Scientist: The target is a DUF3024 domain-containing protein from Desulfuromonadia, possibly just one domain of it.

Target sequence: MRRMSTVMELPELLKKRAEKLLFTFCQQAADDEFRPRHIRYRIEGLHINLYEVRRSAQNPEQHKQLPMAKLRYSPELNQWTLHHQNGEHWQLYLNITPTLELSKLFSAIQQDPLGFFWQE

Starting minibinder, 67 residues: QEEEEEEIAEFLERILRSNPGREARKAIRMAIQAIALMRLRRRAAETEDPEAKARFERRIRLYFEEN

Computed backbone of the complex, before any changes:
């Protein structure tokens, strides 16, 4: 799986696996009976950026995308780290161990017991 | 030391759940993160396995990295 070259993009196989899991995560969040949430993602280099889509309070026919989480892949460690917003910067979420298992990170975002990802 | 840190974190989480004002919630979240960082630094210092130690130290470095 690992190559000795410097690559600024996710390996194709890892990207396809991530896209499959992202699709499932976004669908499950939208289908939640208690609190449906609308999530979009963008894969940029080694990062996955997650956004919550909300209606604008000032113009309900318009939508805004609120950055909520960033997942960063480390080729050296073959793992993902989860980051939350801190002002205009992203900061490592210390309450979960980095992992290759994206589903664990998605579950942490969804549960959000400390309120780091879902803003009010 | 570890028990005290755990008790403080649990206390802060309880306050956070009482829905204090926005600025208080922000300050409390940062305090919980500071405790988590202290625990991570301790693990890095106490771990003898060089590979495990390097992984803890990388997490500490990433915490302070600008994005």
């Amino acid at each position: 799986m690992r190559r000795m070259s410097t690559v600024m993009e996710l390996p194709e196989l890892l990207k396809k696996r991530a896209e499959k899991l992202l699709f499932t995560f976004c669908q499950q969040a939208a289908d939640d009976e208690f609190r449906p949430r609308h999530i979009r993602y963008r894969i940029e280099g080694l990062h996955i950026n997650l956004y919550e889509v909300r209606r604008s309070a000032q113009n309900p026919e318009q939508h805004k995308q609120l950055p909520m989480a960033k997942l960063r892949y480390s080729p050296e460690l073959n793992q993902w780290t989860l980051h939350h917003q801190n002002g205009e910067h992203w900061q490592l979420y210390l309450n979960i161990t980095p992992t290759l298992e994206l589903s664990k990170l998605f579950s942490a975002i969804q549960q959000d017991p400390l309120g780091f990802f879902w803003q009010e | 030391q570890e028990e005290e840190e755990e008790e403080i974190a649990e206390f802060l989480e309880r306050i956070l759940r009482s829905n204090p004002g926005r600025e208080a919630r922000k300050a409390i979240r940062m305090a919980i993160q500071a405790i988590a960082l202290m625990r991570l630094r301790r693990r890095a210092a106490e771990t003898e396995d060089p590979e495990a130690k390097a992984r803890f130290e990388r997490r500490i470095r990433l915490y302070f990295e600008e994005n």

Where does it sit?

Colleague: On a patch of strands and loops. Binder helices 1 and 2 meet the target's loop residues Leu94, Leu114 and Phe116, while helix 3 lies across its Arg72, Leu77, Gln79, Leu92 and Pro98. All structures and binding effects here are computed, not measured, and may be mistaken.

Scientist: Sort the first trial, L37K+L62R, into a bin: stronger binder, weaker binder or no change.

Colleague: Much weaker, by prediction. Binder Leu37 in helix 2 packs against target Leu94, and Leu62 in helix 3 against target Leu92. The variant has no reliable pose. Charges probably suit these greasy partners poorly, though either mutation could be responsible.

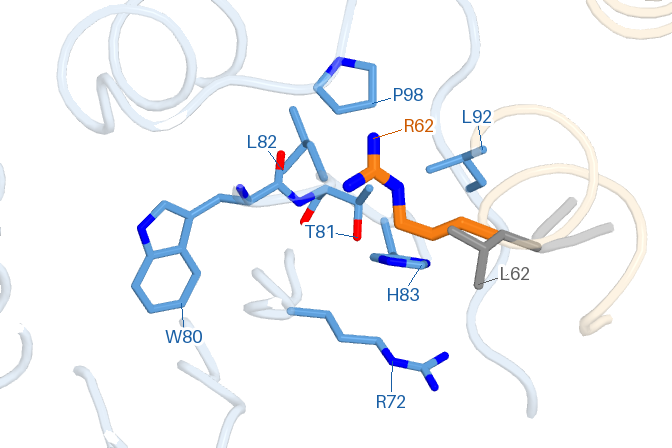
L62R overlaid on the earlier pose near target Arg72, His83 and Leu92, with the old side chain gray, the new one orange and target residues blue. Only one of the repeated predictions is pictured each time, with dashes for its possible hydrogen bonds; the description keeps to bonds found in a majority of the models.

Scientist: Does R29K+Q33L+R59N make the binder less effective?

Colleague: Yes, it's predicted to be less effective. Binder Arg29 hydrogen-bonds to the target backbone at Leu114 and Gly115, Gln33 rests on target Phe116, and Arg59 on target Pro98. The variant's placement is uncertain. Lysine may not reproduce arginine's hydrogen bonds, and asparagine may fall short of Pro98.

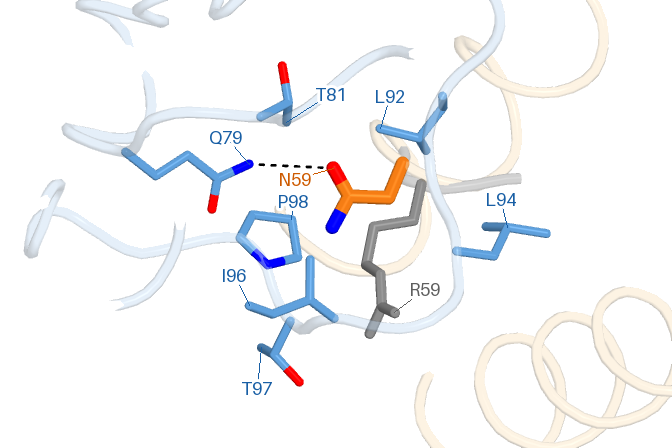
R59N near target Leu92, Thr97 and Pro98.

Scientist: Would I regret ordering E66Q, binding-wise?

Colleague: Probably; predicted binding gets worse. Binder Glu66, at the end of helix 3, has no steady target contact, yet removing its charge leaves the pose in doubt. The contacts don't explain this.

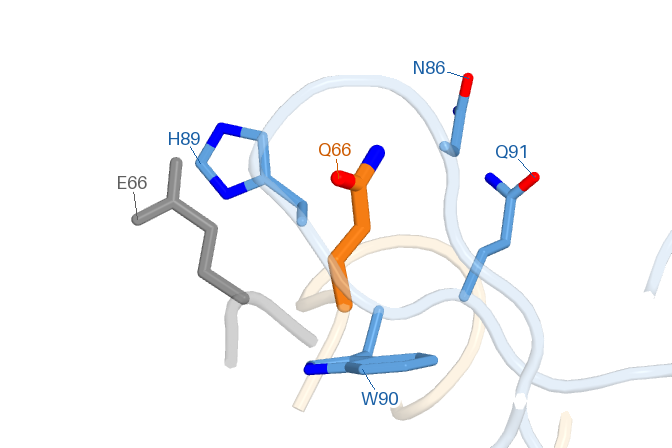
E66Q near target His89, Trp90 and Gln91.

Scientist: Is L62V neutral for binding?

Colleague: No, it's predicted to be very detrimental. Binder Leu62 packs against target Leu92, and with valine no convincing complex emerges. In this design, the shorter side chain may leave Leu92 poorly covered.

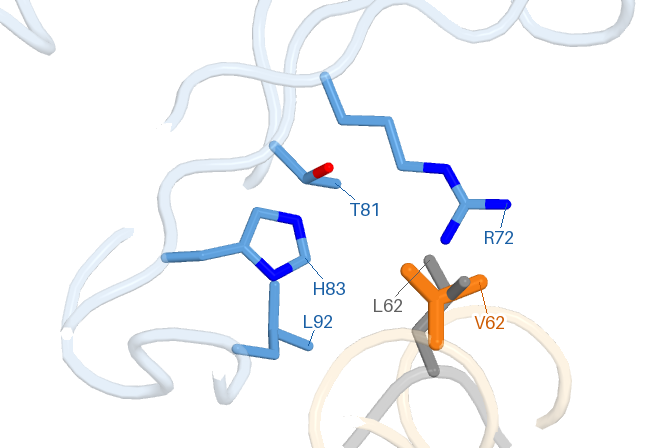
L62V overlaid on the earlier pose near target Thr81, His83 and Leu92.

Scientist: Would L16M+R29W+L62V outcompete the incumbent, our best design so far?

Colleague: No, it's expected to lose badly. Binder Leu16 in helix 1 touches target Leu114, and Arg29 bonds to the backbone there. Tryptophan is unlikely to copy that bonding, but there's no dependable pose to check. L62V alone already does comparable damage, so the other mutations can't be judged.

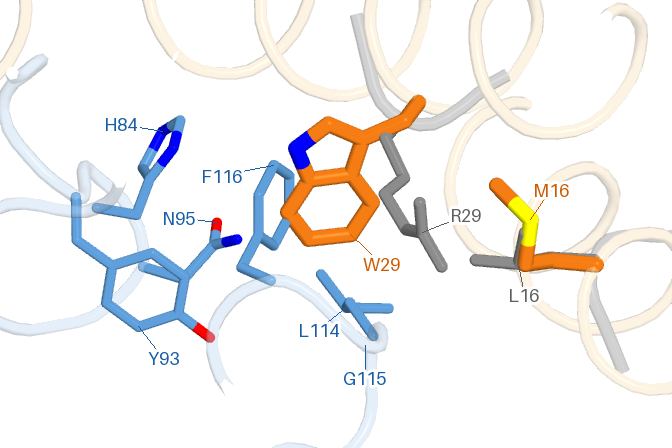
R29W and L16M overlaid on the earlier pose near target Leu114, Gly115 and Phe116.

Scientist: Which bin for R55S+Y63L: stronger, weaker or unchanged?

Colleague: Far weaker, in the prediction. In helix 3, binder Arg55 hydrogen-bonds to target Gln79, and Tyr63 lies against target Gln91, Leu92 and Leu94. The variant finds no settled position. Serine may be too short for that bond, and leucine lacks the ring's broad face.

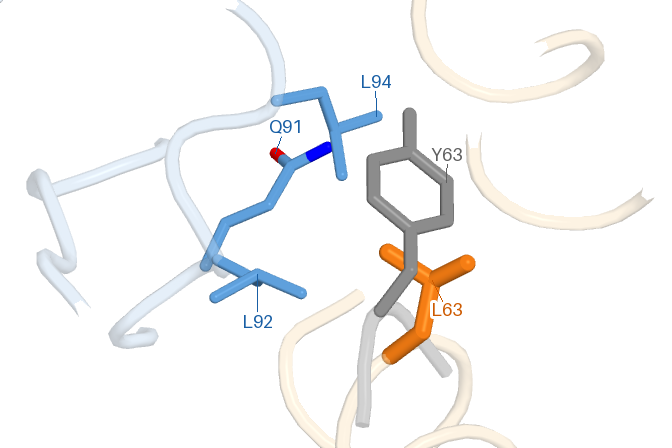
Y63L near target Gln91, Leu92 and Leu94.

Scientist: Does R58L+R59M+L62F weaken the binder?

Colleague: No, it's predicted to bind better, and becomes the incumbent. Binder Leu58 keeps the arginine's contact with target Leu77. Met59 keeps target Pro98 and adds Leu92, while Phe62 shifts from Leu92 to target Arg72, Ser74 and Thr81. Binder Ile32 loses target Leu114. Replacing charges with hydrophobic side chains plausibly suits this surface, but no single mutation can take the credit.

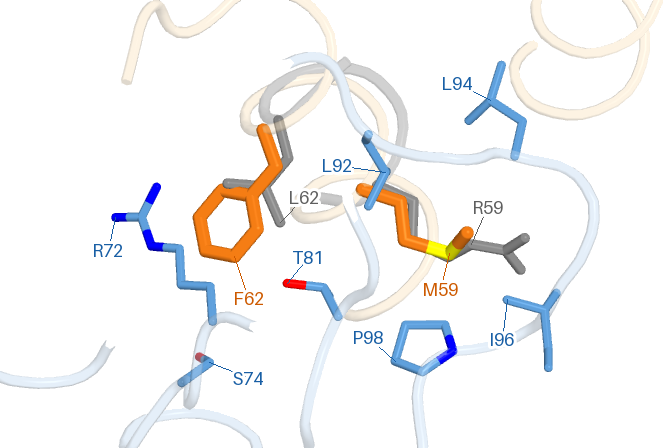
L62F and R59M near target Arg72, Thr81, Leu92 and Pro98.

Scientist: Is Q33M an order I'd regret?

Colleague: Not really; predicted binding is about the same, so the incumbent stays. Here binder Gln33 hydrogen-bonds to target His84 and the Leu92 backbone. Methionine gives up those bonds, keeps target Phe116 and adds Leu94, while binder Ile32 regains target Leu114. The added packing seems to balance the lost bonds.

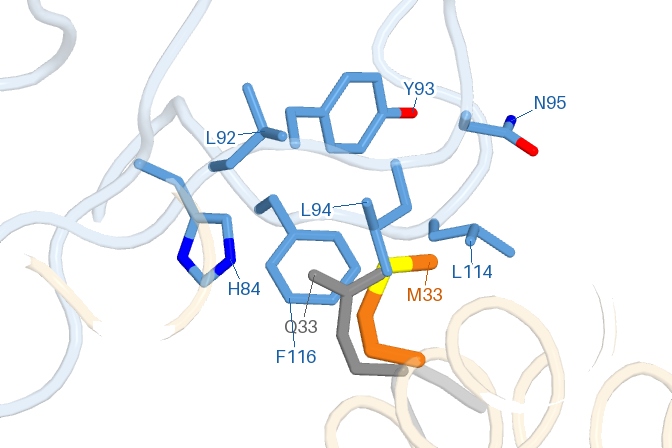
Q33M near target His84, Leu92, Leu94 and Phe116.

Scientist: Is R22N+A36N+L37E a neutral change?

Colleague: No, it's computed to be severely detrimental. In helix 2, binder Arg22 only grazes target Glu120, while Ala36 packs on target Leu94 and Leu37 brushes it. No trustworthy pose remains. I suspect an amide and an acid are poor neighbours for that leucine.

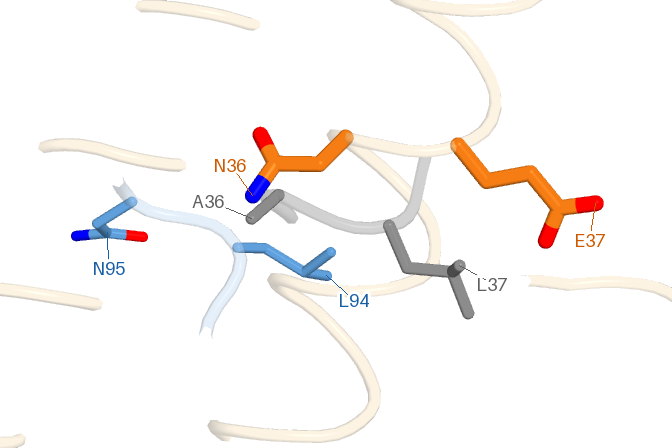
A36N and L37E near target Leu94 and Asn95.

Scientist: Would L58Y beat the incumbent to the target?

Colleague: No, the prediction is that it would lose. Like the leucine, binder Tyr58 packs on target Leu77, and it adds Glu76 and a hydrogen bond to Ser74. But binder Phe62 loses target Ser74 and Thr81. The larger ring may gain its contacts at its neighbour's expense.

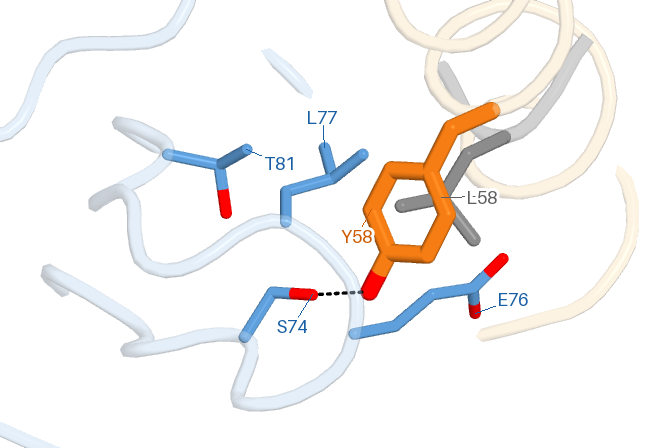
L58Y near target Ser74, Glu76 and Leu77.

Scientist: And L58Y+E66Q: stronger, weaker or no change?

Colleague: Weaker, as modelled. This time binder Tyr58 touches only target Leu77, and position 66 moves from target His89 to Gln91. Binder Phe62 again loses target Ser74 and Thr81, though it gains His83. That repeated loss fits the idea that the rings crowd each other.

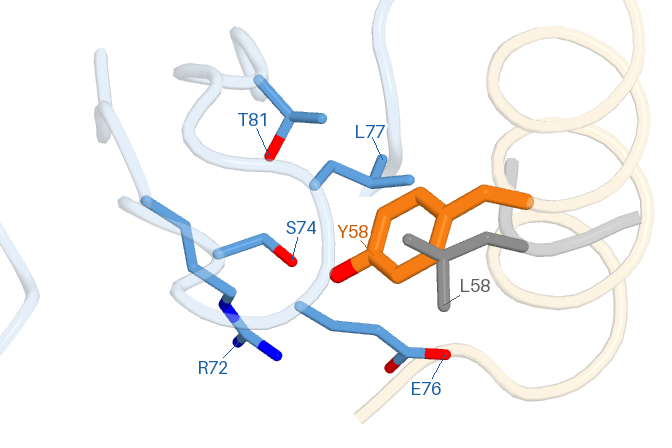
L58Y near target Arg72, Ser74, Leu77 and Thr81.

Scientist: Does L16I+R55K+E65F leave the binder less effective?

Colleague: Yes, it's expected to. Binder Ile16 keeps target Leu114, and Lys55 keeps target Leu77 while adding Pro98. However, binder Glu65 forms a salt bridge with target Arg72, and phenylalanine there has no steady partner. The lost charge pair is the likeliest cause, though it isn't isolated.

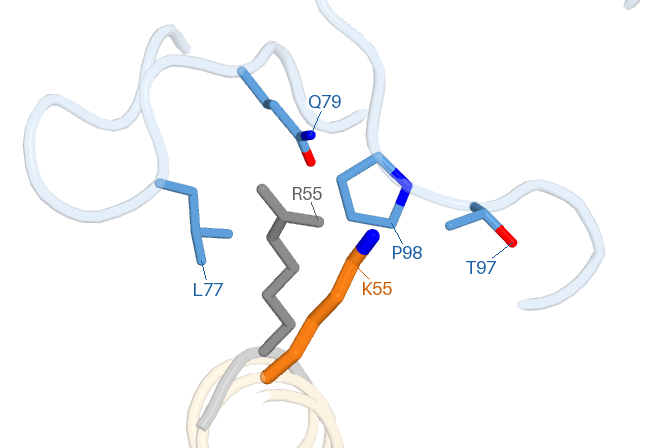
R55K near target Leu77, Gln79 and Pro98.

Scientist: Would I be sorry to order R25F+R29Q+R55I?

Colleague: Probably; predicted binding gets far worse. Binder Arg25 and Arg29 both pair with target Glu120, Arg29 also bonds to the Leu114 and Gly115 backbone, and Arg55 leans on target Leu77. The variant can't be placed with confidence. Removing both positive partners of Glu120 may unmoor helix 2.

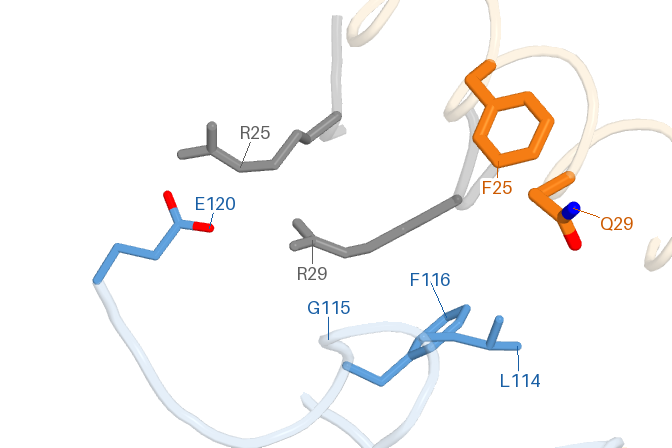
R29Q and R25F overlaid on the earlier pose near target Leu114, Phe116 and Glu120.

Scientist: Is R55Q neutral as far as binding goes?

Colleague: No, it's predicted to be beneficial, and this is the new incumbent. Binder Gln55 retains the arginine's packing on target Leu77 and adds hydrogen bonds to target Gln79 and the Pro98 backbone. Its amide can both donate and accept, and apparently has the right reach for these partners.

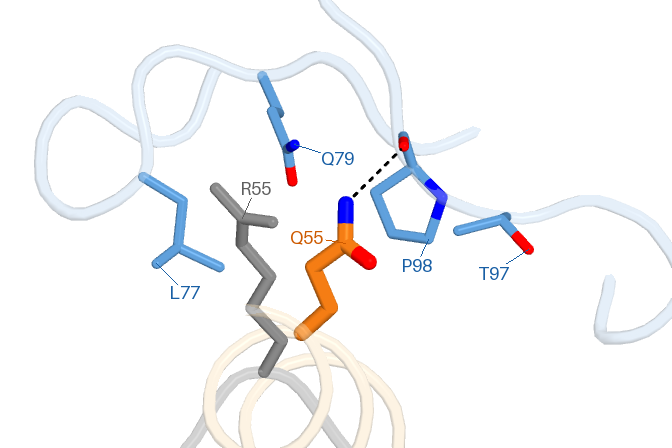
R55Q near target Leu77, Gln79 and Pro98.

Scientist: Would M30Q+F62V outcompete the incumbent?

Colleague: Yes, it's predicted to, so it takes over. Binder Met30 in helix 2 just skims target Asn86, and glutamine makes no lasting contact. Phe62 packs on target Arg72, Ser74, Thr81 and His83, whereas valine only brushes Arg72, His83 and Leu92. Elsewhere, binder Glu66 gains a hydrogen bond to target His83, Met59 reaches target Thr97 and Arg29 pairs with target Glu120, though Asn67 loses target Trp90.

Scientist: Yet valine at 62 fared badly earlier.

Colleague: In a different background. Binder Met59 now covers target Leu92, perhaps freeing position 62 to shrink and let the helix settle. That's an inference, and M30Q may contribute too.

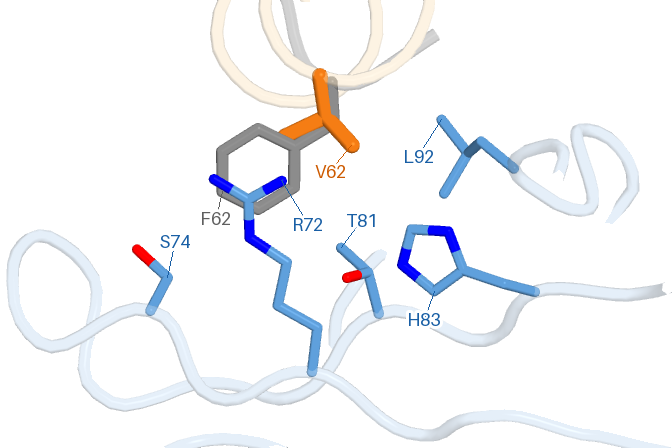
F62V near target Arg72, Thr81, His83 and Leu92.

Scientist: Where does I32D belong: stronger, weaker or unchanged?

Colleague: Much weaker, by prediction. Binder Ile32 in helix 2 packs on target Leu114. Aspartate still touches it, but burying a charge against leucine probably costs dearly in lost hydration. Binder Arg29 also loses its salt bridge to target Glu120, and Gln55 its packing on target Pro98.

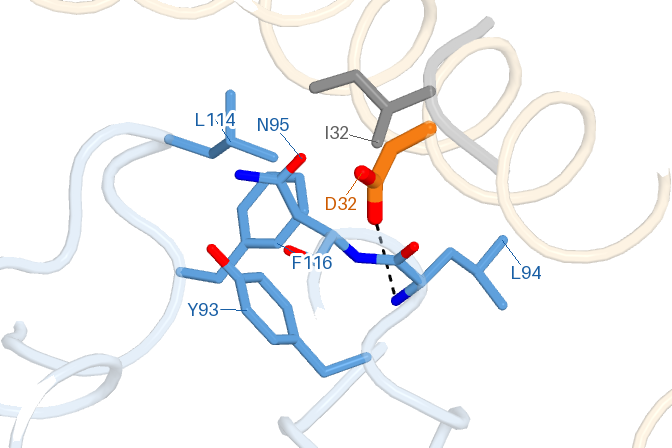
I32D, with the old binder overlaid on the new pose, near target Leu94, Leu114 and Phe116.

Scientist: Does E5L+Q33M+Y63F make it a poorer binder?

Colleague: No, a better one in the prediction, and it becomes the incumbent. Binder position 5, in helix 1, has no steady target contact either way. Met33 trades a hydrogen bond to target Gln91 for packing on Leu94, keeping Phe116. Phe63 holds target Gln91 and Leu94 and adds Leu92, although binder Arg29 loses target Glu120. Better hydrophobic cover may explain the gain, but Q33M alone was neutral earlier, so the credit stays with the set.

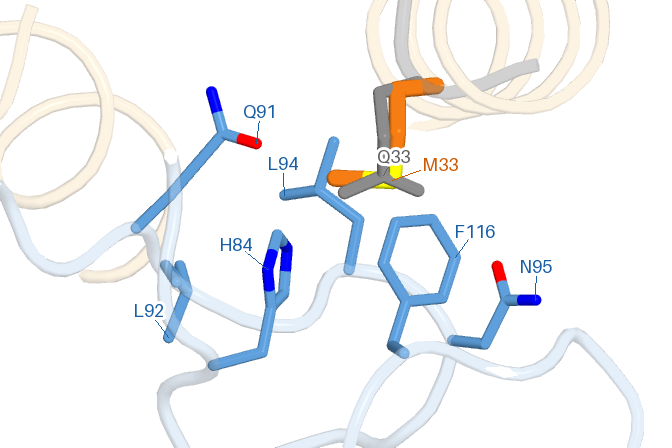
Q33M near target Gln91, Leu94 and Phe116.

Scientist: Would I regret ordering A36V+L40F+M59S?

Colleague: Probably; it's expected to bind far worse. Binder Ala36 sits against target Leu94, Leu40 lightly touches it, and Met59 spans target Leu92, Leu94, Thr97 and Pro98. The variant yields no credible pose. The larger residues may crowd Leu94, while serine would leave a gap where methionine lay.

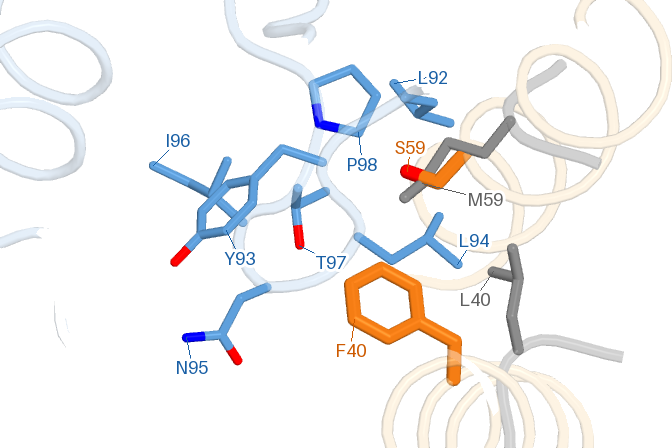
M59S and L40F near target Leu92, Leu94, Thr97 and Pro98.

Scientist: So which design is best overall?

Colleague: The one carrying E5L+M30Q+Q33M+R55Q+R58L+R59M+L62V+Y63F. It's predicted to bind far better than the start, with a confidently modelled interface.

Final sequence: QEEELEEIAEFLERILRSNPGREARKAIRQAIMAIALMRLRRRAAETEDPEAKAQFELMIRVFFEEN

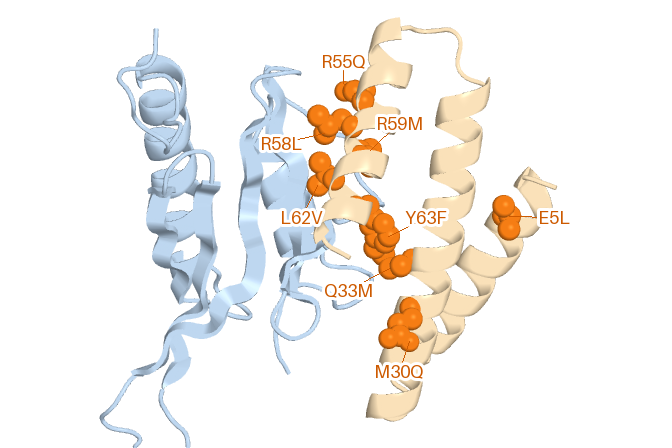
The whole final complex, with the target pale blue, the binder pale orange and side chains that differ from the start as orange spheres.

Scientist: What does this target want from a binder?

Colleague: The predictions favor a hydrophobic centre. Binder Met33, a small Ala36, a long Met59 and an aromatic Phe63 surround target Leu94, with the last two also covering Leu92. Binder Leu16 and Ile32 meet target Leu114, and Leu58 meets target Leu77.

Around that centre, they favor matched polar groups: binder Gln55 for target Gln79 and the Pro98 backbone, and Arg29 for the target's Leu114 backbone. Binder Arg25, Arg61 and Glu65 pair with target Glu120, Glu76 and Arg72 respectively, and Glu66 bonds to target His83. Many of these preferences rest on combined mutations or the modelled structure alone.

They argue against an acid at binder position 32, tyrosine at 58 beside Phe62, and neutralizing Glu66. Less certainly, they disfavor charges at 37, short polar residues at 59, and losing Arg29 or Glu65. Position 62 depends on its neighbours: valine there is favored only in a design that already has the more hydrophobic helix 3.